# Nanobody swaps against a DUF721 domain-containing protein

The target is a DUF721 domain-containing protein from Acidobacteriota bacterium.

Target sequence: MKSVGSVLSQFLDRIASDEEIALIFLSELWPQIVGKDLASKSRPLALRDKRLLLTVPSEIWAKELTQLREMLVHAVNKHWDLSLIEKIDFEVRT

Starting nanobody, numbered sequentially along the chain: QVQLQESGGGLVQAGGSLRLSCAASERTLSLYMVGWFRQGPGKEREFAAAISSSGGSTYYADSVKGRFTISRDNDKNTVYLQMNSLKPDDTAVYYCAAVNTSFEDLWKRPLFYAYWGQGTQVTVSS

This is the structural model for those sequences.
Amino acid sequence: MKSVGSVLSQFLDRIASDEEIALIFLSELWPQIVGKDLASKSRPLALRDKRLLLTVPSEIWAKELTQLREMLVHAVNKHWDLSLIEKIDFEVRT
Amino acid sequence: QVQLQESGGGLVQAGGSLRLSCAASERTLSLYMVGWFRQGPGKEREFAAAISSSGGSTYYADSVKGRFTISRDNDKNTVYLQMNSLKPDDTAVYYCAAVNTSFEDLWKRPLFYAYWGQGTQVTVSS
Repeated sequence: MKSVGSVLSQFLDRIASDEEIALIFLSELWPQIVGKDLASKSRPLALRDKRLLLTVPSEIWAKELTQLREMLVHAVNKHWDLSLIEKIDFEVRT
Repeated sequence: QVQLQESGGGLVQAGGSLRLSCAASERTLSLYMVGWFRQGPGKEREFAAAISSSGGSTYYADSVKGRFTISRDNDKNTVYLQMNSLKPDDTAVYYCAAVNTSFEDLWKRPLFYAYWGQGTQVTVSS
């Protein structure tokens, strides 16, 4: 029987190695990562090659969040204690 | 939904003091970073002060540092802005705003605040 620590480690390894699974968890936990109000205006759309694509409601939102990109990358990776993403891009969706 | 109501505005002579209050009626403010913004006659809305949800961090615009103090009383669901040494340039409508965020770095950016009060007028005469 695997220990609880071994199961958690295998789970985190799966998130680190499978971007489809990582995107699911990023999307599910987005409010906990960025807060409910920012999560109501942004949503993980895609994750490929450690680039996270977020939807935002307008070009002004995209511009403002671009200035905060390093903060967002840090928050995402710190939440998991993994290097899940390196960059964030934005797509405007109304 | 959070509904915010400012109070405490009024007319005061230069050098005087006022204390503004921002109270929430439907949700506890303890979950929210709260900011005060102001808009003077013919000017754009600008940041004045903000306080983290825990109350552990406070932020001030350079124009008000040392004169304004933001505080919160989560038991009373209220945030206060103590304004001392008021100047005519402080004349504005003052708005409180709130956001549930993990990022205190958003404190000066009005775009990221989700809920806004109606505003209270502060007029500083010379």

All structures and outcomes here are computed, and none has been tested experimentally.

## N100W

Problem: The starting nanobody is the first reference. What does tryptophan do at position 100 of its CDR3 loop?

Solution: Predicted binding is much weaker. The original asparagine hydrogen-bonds to the backbone of target K36, while its own backbone bonds to target D37. The mutant has no reliable pose, but a bulky ring probably fits this polar spot poorly.

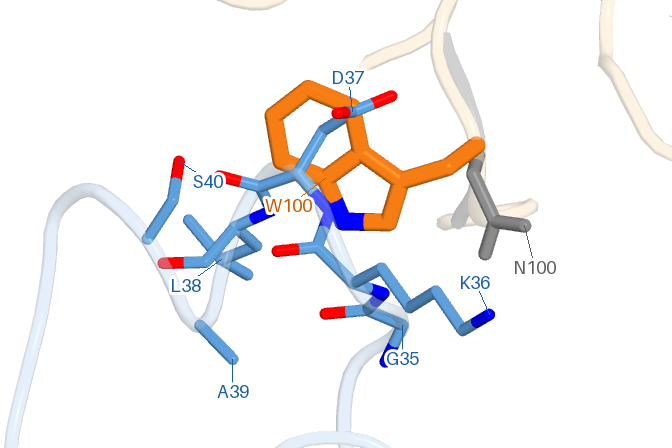
N100W overlaid on the reference pose near target K36 and D37, with the old side chain gray, the new one orange and target residues blue. The close-ups each come from a single predicted structure, whose polar contacts are dashed; the text follows the consensus of the predictions, so the two can differ.

## T101L

Problem: How does leucine fare one step along CDR3?

Solution: It is predicted to weaken binding. Threonine only grazes target V34 and G35, and the mutant cannot be placed confidently, so the contacts leave the loss unexplained.

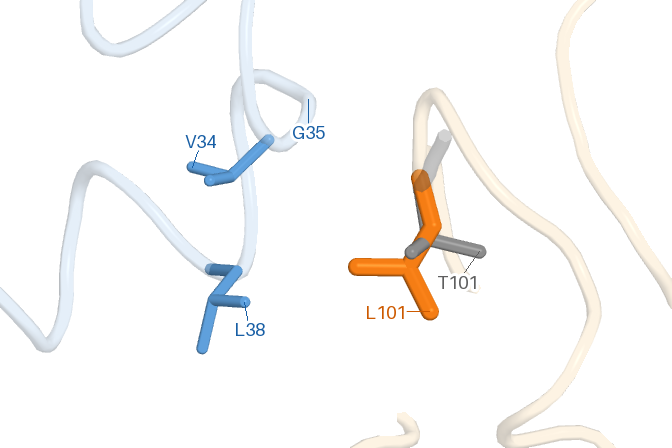
T101L near target V34 and G35.

## R109E

Problem: What follows from reversing this CDR3 charge?

Solution: Predicted binding weakens sharply. Arginine forms a salt bridge with target E64, hydrogen-bonds to Q67 and rests against L68. No dependable pose emerges for glutamate, which would presumably repel E64.

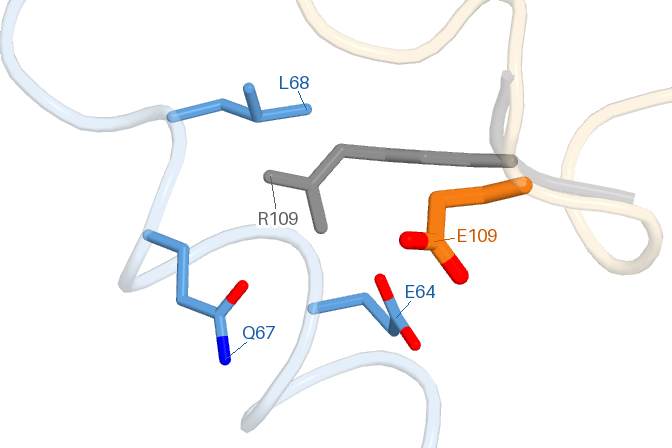
R109E overlaid on the reference pose near target E64, Q67 and L68.

## F103Y

Problem: Does adding a hydroxyl to this CDR3 ring matter?

Solution: Yes, predicted binding is weaker. Phenylalanine sits against target V34, L38, M71, L72 and A75, all nonpolar. The mutant's pose is uncertain, but the hydroxyl may lack room or a partner there.

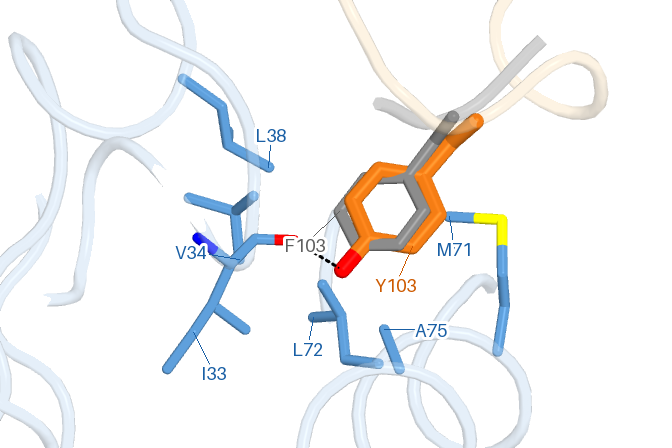
F103Y among target V34, L38, M71, L72 and A75.

## F103Y/F112L/Y115W

Problem: What if two more CDR3 swaps accompany that tyrosine?

Solution: The trio is predicted to weaken binding greatly. Binder F112 normally lies against target L38, W61, E64, L65 and L68, whereas binder Y115 only brushes target D37. Altering both F103 and F112 may disrupt two nonpolar anchors, though no trustworthy pose confirms this.

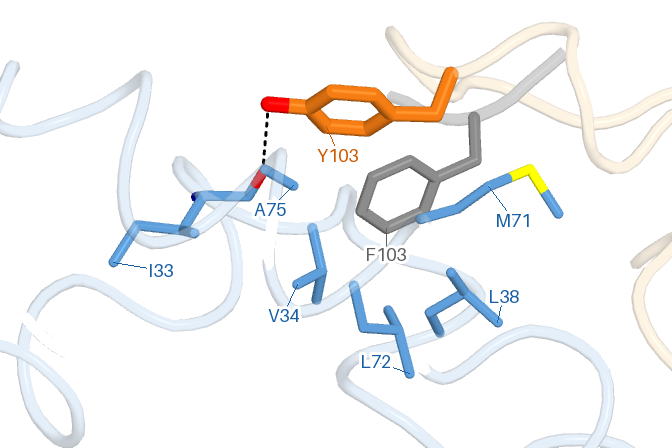
The F103Y swap of this mutant near target V34, M71 and L72.

## N100D/T101Q/F112D

Problem: How does CDR3 take two aspartates and a glutamine?

Solution: Predicted binding is far weaker, with no convincing pose. Binder D100 would carry negative charge near target D37, and binder D112 would replace a ring in largely nonpolar surroundings. Either could hurt, and T101Q's share is unknown.

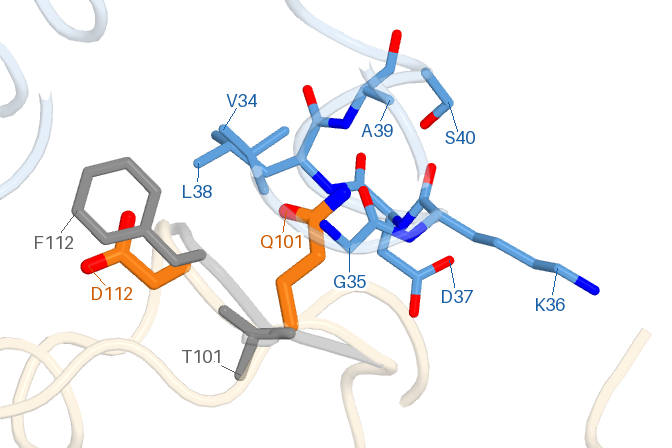
F112D and T101Q overlaid on the reference pose near target V34, G35 and L38.

## F103I

Problem: What happens when a branched aliphatic side chain replaces this ring?

Solution: The swap is predicted to strengthen binding greatly, and this mutant becomes the reference. Isoleucine keeps target V34, L72 and A75 but leaves L38 and M71, and binder F112 also loses target L38. The contacts alone do not explain the gain; a compact nonpolar shape may simply fit better.

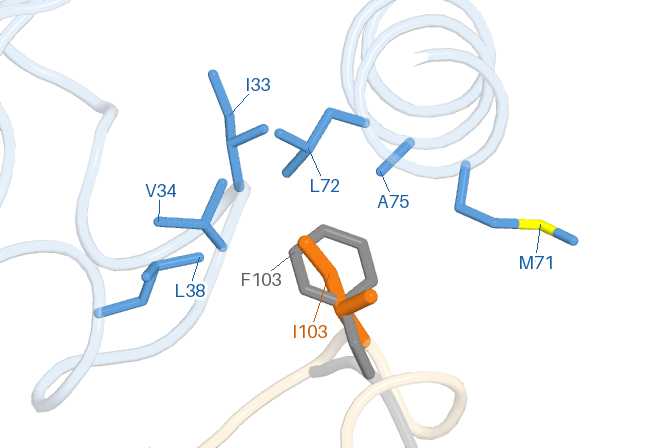
F103I among target V34, L72 and A75.

## S102Y/I103F/A114S

Problem: What if phenylalanine returns alongside two other CDR3 swaps?

Solution: Predicted binding drops steeply. In the reference, binder S102 hydrogen-bonds to the backbone of target I33 and V34, and binder A114 touches target D37. The mutant's placement is unresolved. Undoing F103I probably contributes, and tyrosine may crowd the backbone bonds.

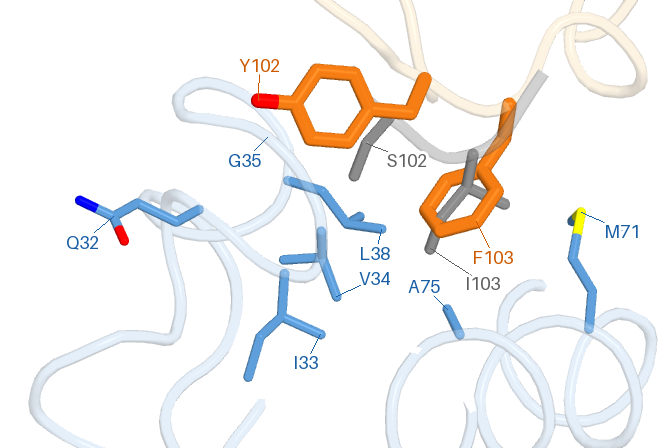
I103F and S102Y near target I33, V34 and M71.

## L111F

Problem: How does a ring compare with leucine at this CDR3 position?

Solution: Predicted binding is about the same, so the reference stays. Both side chains lie against target I60, W61 and E64. Binder F112 regains target L38, while binder R109 loses its salt bridge and T101 its hydrogen bond to target V34, changes that may offset each other.

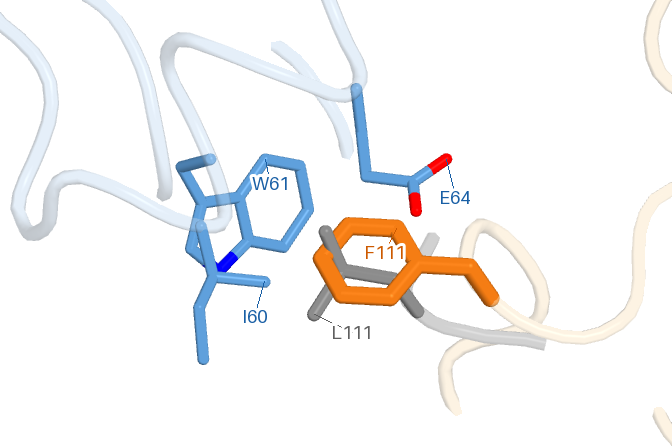
L111F against target I60, W61 and E64.

## F112I

Problem: What does isoleucine do in place of this CDR3 phenylalanine?

Solution: It is predicted to weaken binding severely. The ring spans target W61, E64, L65 and L68, while isoleucine meets only L38 and L68. Being nonpolar is apparently not enough here.

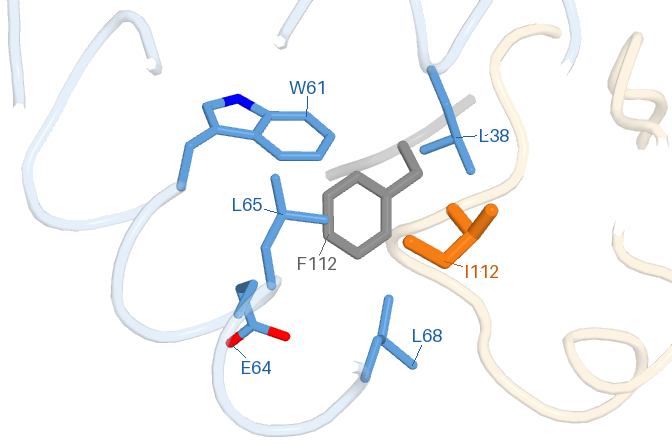
F112I near target L38, W61, L65 and L68.

## A114D

Problem: What comes of an acid near the end of CDR3?

Solution: Much weaker binding is predicted. Alanine touches target D37; aspartate gains a salt bridge with target K41 but puts like charges together at D37. Binder N100 and S102 each lose a backbone-to-backbone bond, suggesting that repulsion unsettles the loop.

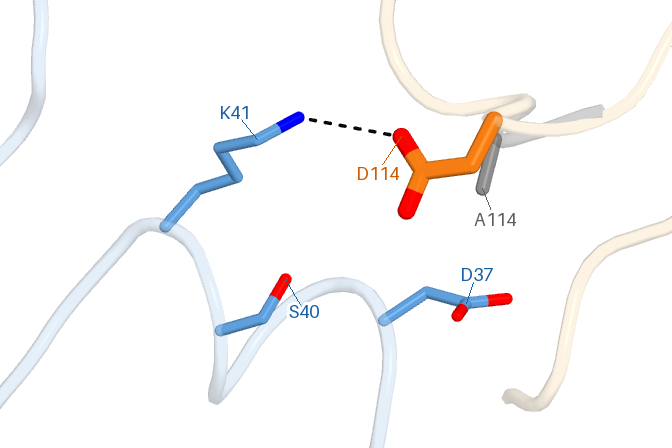
A114D near target D37 and K41.

## S102N

Problem: How does an amide compare with serine's hydroxyl in CDR3?

Solution: Predicted binding is stronger, and S102N joins F103I in the reference. Serine hydrogen-bonds to the backbone of target I33. Asparagine reaches that of Q32 instead, keeps the backbone bond with V34 and also rests against it. Its extra length seems to suit this helix end.

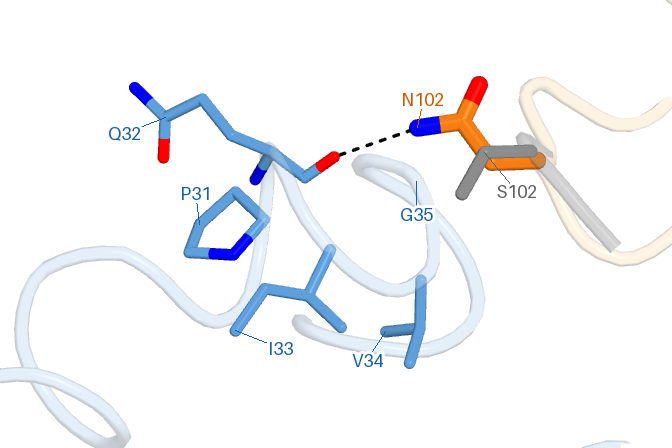
S102N near target Q32, I33 and V34.

## T101S/I103V/D105L

Problem: What results from shortening two CDR3 side chains and making a third nonpolar?

Solution: Together they are predicted to weaken binding substantially. Serine lacks threonine's hydrogen bond to the backbone of target V34, and binder R109 leaves target L68. Valine still touches target V34 and L72, and leucine, like aspartate, touches M71. No single swap can be blamed.

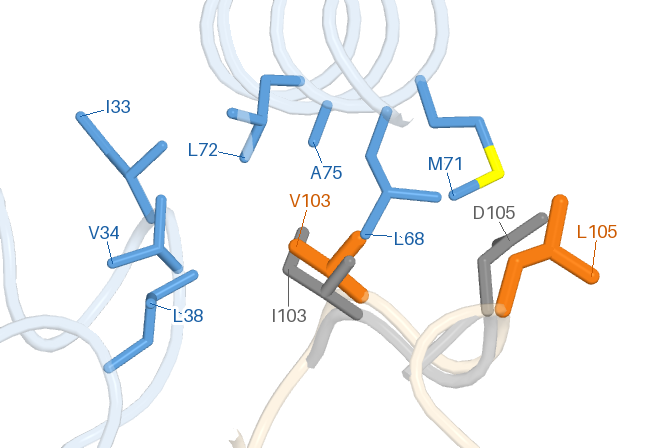
I103V and D105L near target V34, M71 and L72.

## F112L

Problem: How does leucine fare at binder position 112 on its own?

Solution: Predicted binding is far weaker. Leucine retains target W61 but loses E64, L65 and L68. Like isoleucine, it appears too small to cover the ring's patch.

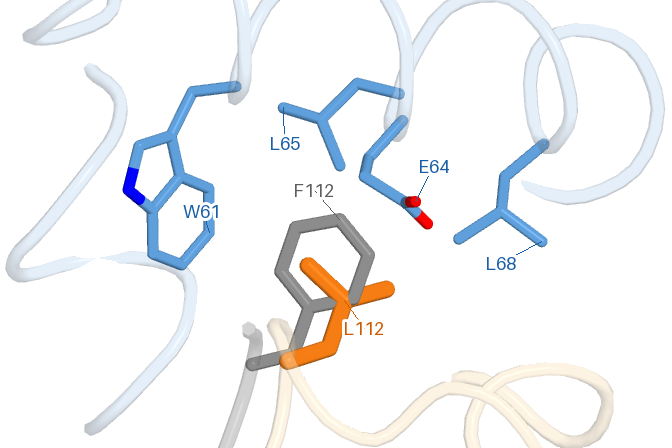
F112L near target W61, E64, L65 and L68.

## N100Y

Problem: What does tyrosine do at this CDR3 position?

Solution: A large loss of binding is predicted. Tyrosine lies against target G35 and K36 and keeps the backbone bonds to D37, but asparagine's hydrogen bonds to K36 vanish. Together with N100W, this suggests that bulk cannot replace the amide.

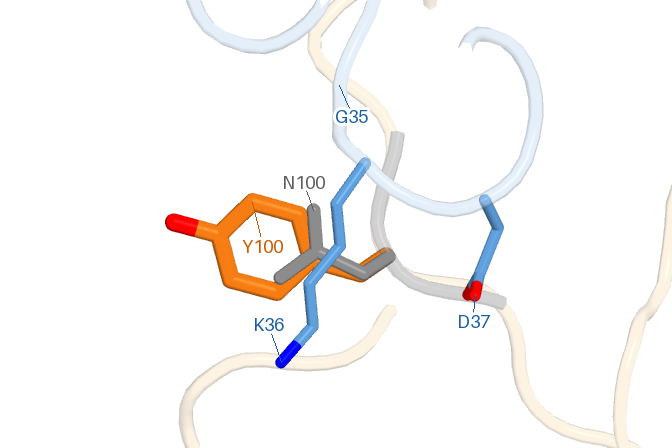
N100Y near target G35, K36 and D37.

## N102A/I103T/L106V

Problem: How does CDR3 respond to three smaller side chains?

Solution: Predicted binding weakens considerably. Alanine loses the hydrogen bond to target Q32, threonine trades target V34 and L72 for M71, and valine hardly reaches target L68, which leucine contacts. Binder N100 and T101 also lose hydrogen bonds, so the cost may be shared.

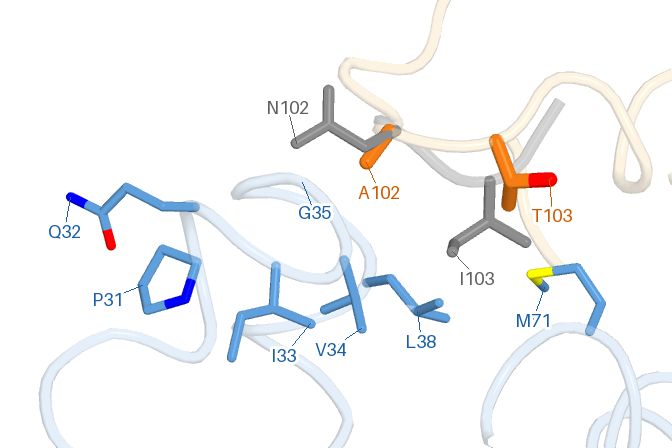
N102A and I103T near target Q32, V34 and M71.

## Y115H

Problem: Does histidine at the end of CDR3 make a difference?

Solution: Predicted binding is essentially unchanged, and the reference stands. Either ring merely skims target D37, so there is probably little to gain or lose.

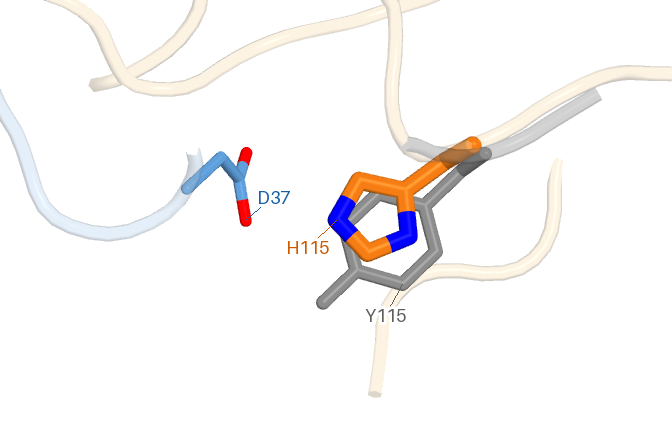
Y115H near target D37.

## I103D

Problem: What happens with a charge at binder position 103?

Solution: It is predicted to weaken binding drastically. Isoleucine nestles against target V34 and L72, while the mutant finds no reliable pose. Burying a carboxylate among nonpolar residues is likely costly.

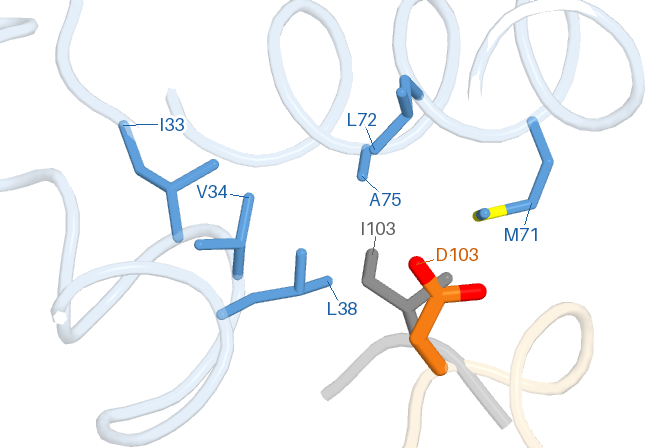
I103D overlaid on the reference pose near target V34 and L72.

## Y32S/V99I/Y115I

Problem: What does one CDR1 swap do together with two in CDR3?

Solution: The combination is predicted to strengthen binding and becomes the reference. Binder I99 touches target D37 as valine did, while S32 and I115 give up the tyrosines' faint contact with it. Binder N102 adds a hydrogen bond to the backbone of target I33, but T101, D105 and A114 lose contacts. These shifts do not clearly explain the gain or single out a swap.

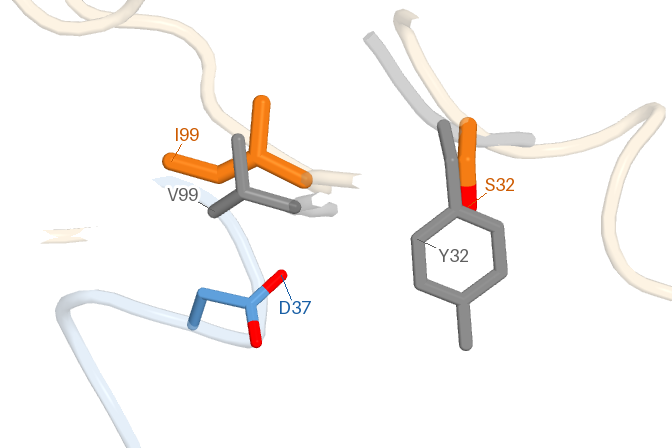
V99I and Y32S near target D37.

## What this target wants from a binder

The best design carries Y32S/V99I/S102N/F103I/Y115I. Its modelled interface is confident, and its predicted binding is much stronger than the starting nanobody's.

Final sequence: QVQLQESGGGLVQAGGSLRLSCAASERTLSLSMVGWFRQGPGKEREFAAAISSSGGSTYYADSVKGRFTISRDNDKNTVYLQMNSLKPDDTAVYYCAAINTNIEDLWKRPLFYAIWGQGTQVTVSS

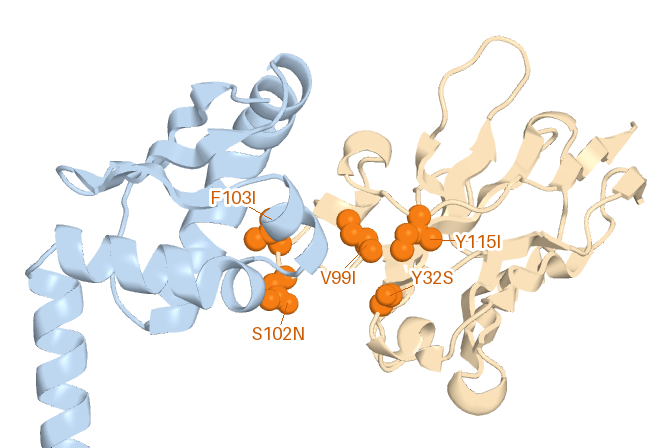
The final complex, with the target pale blue, the binder pale orange and side chains that differ from the start as orange spheres.

The predictions favor an interface carried by CDR3. Asparagines at binder positions 100 and 102 hydrogen-bond to the target backbone between Q32 and D37. Position 103 does best with compact, nonpolar isoleucine against target V34, M71 and L72, whereas position 112 prefers phenylalanine across target W61, E64, L65 and L68. Arginine at 109 complements target E64, and leucine at 106 covers target L68, though it is never swapped alone. Position 111 accepts leucine or phenylalanine, and 115 tolerates histidine.

The predictions disfavor large rings at binder position 100, leucine at 101, tyrosine at 103 and smaller aliphatic side chains at 112. They also argue against acids at 103, 109 and 114, which face the target's nonpolar surface, E64 and D37, respectively.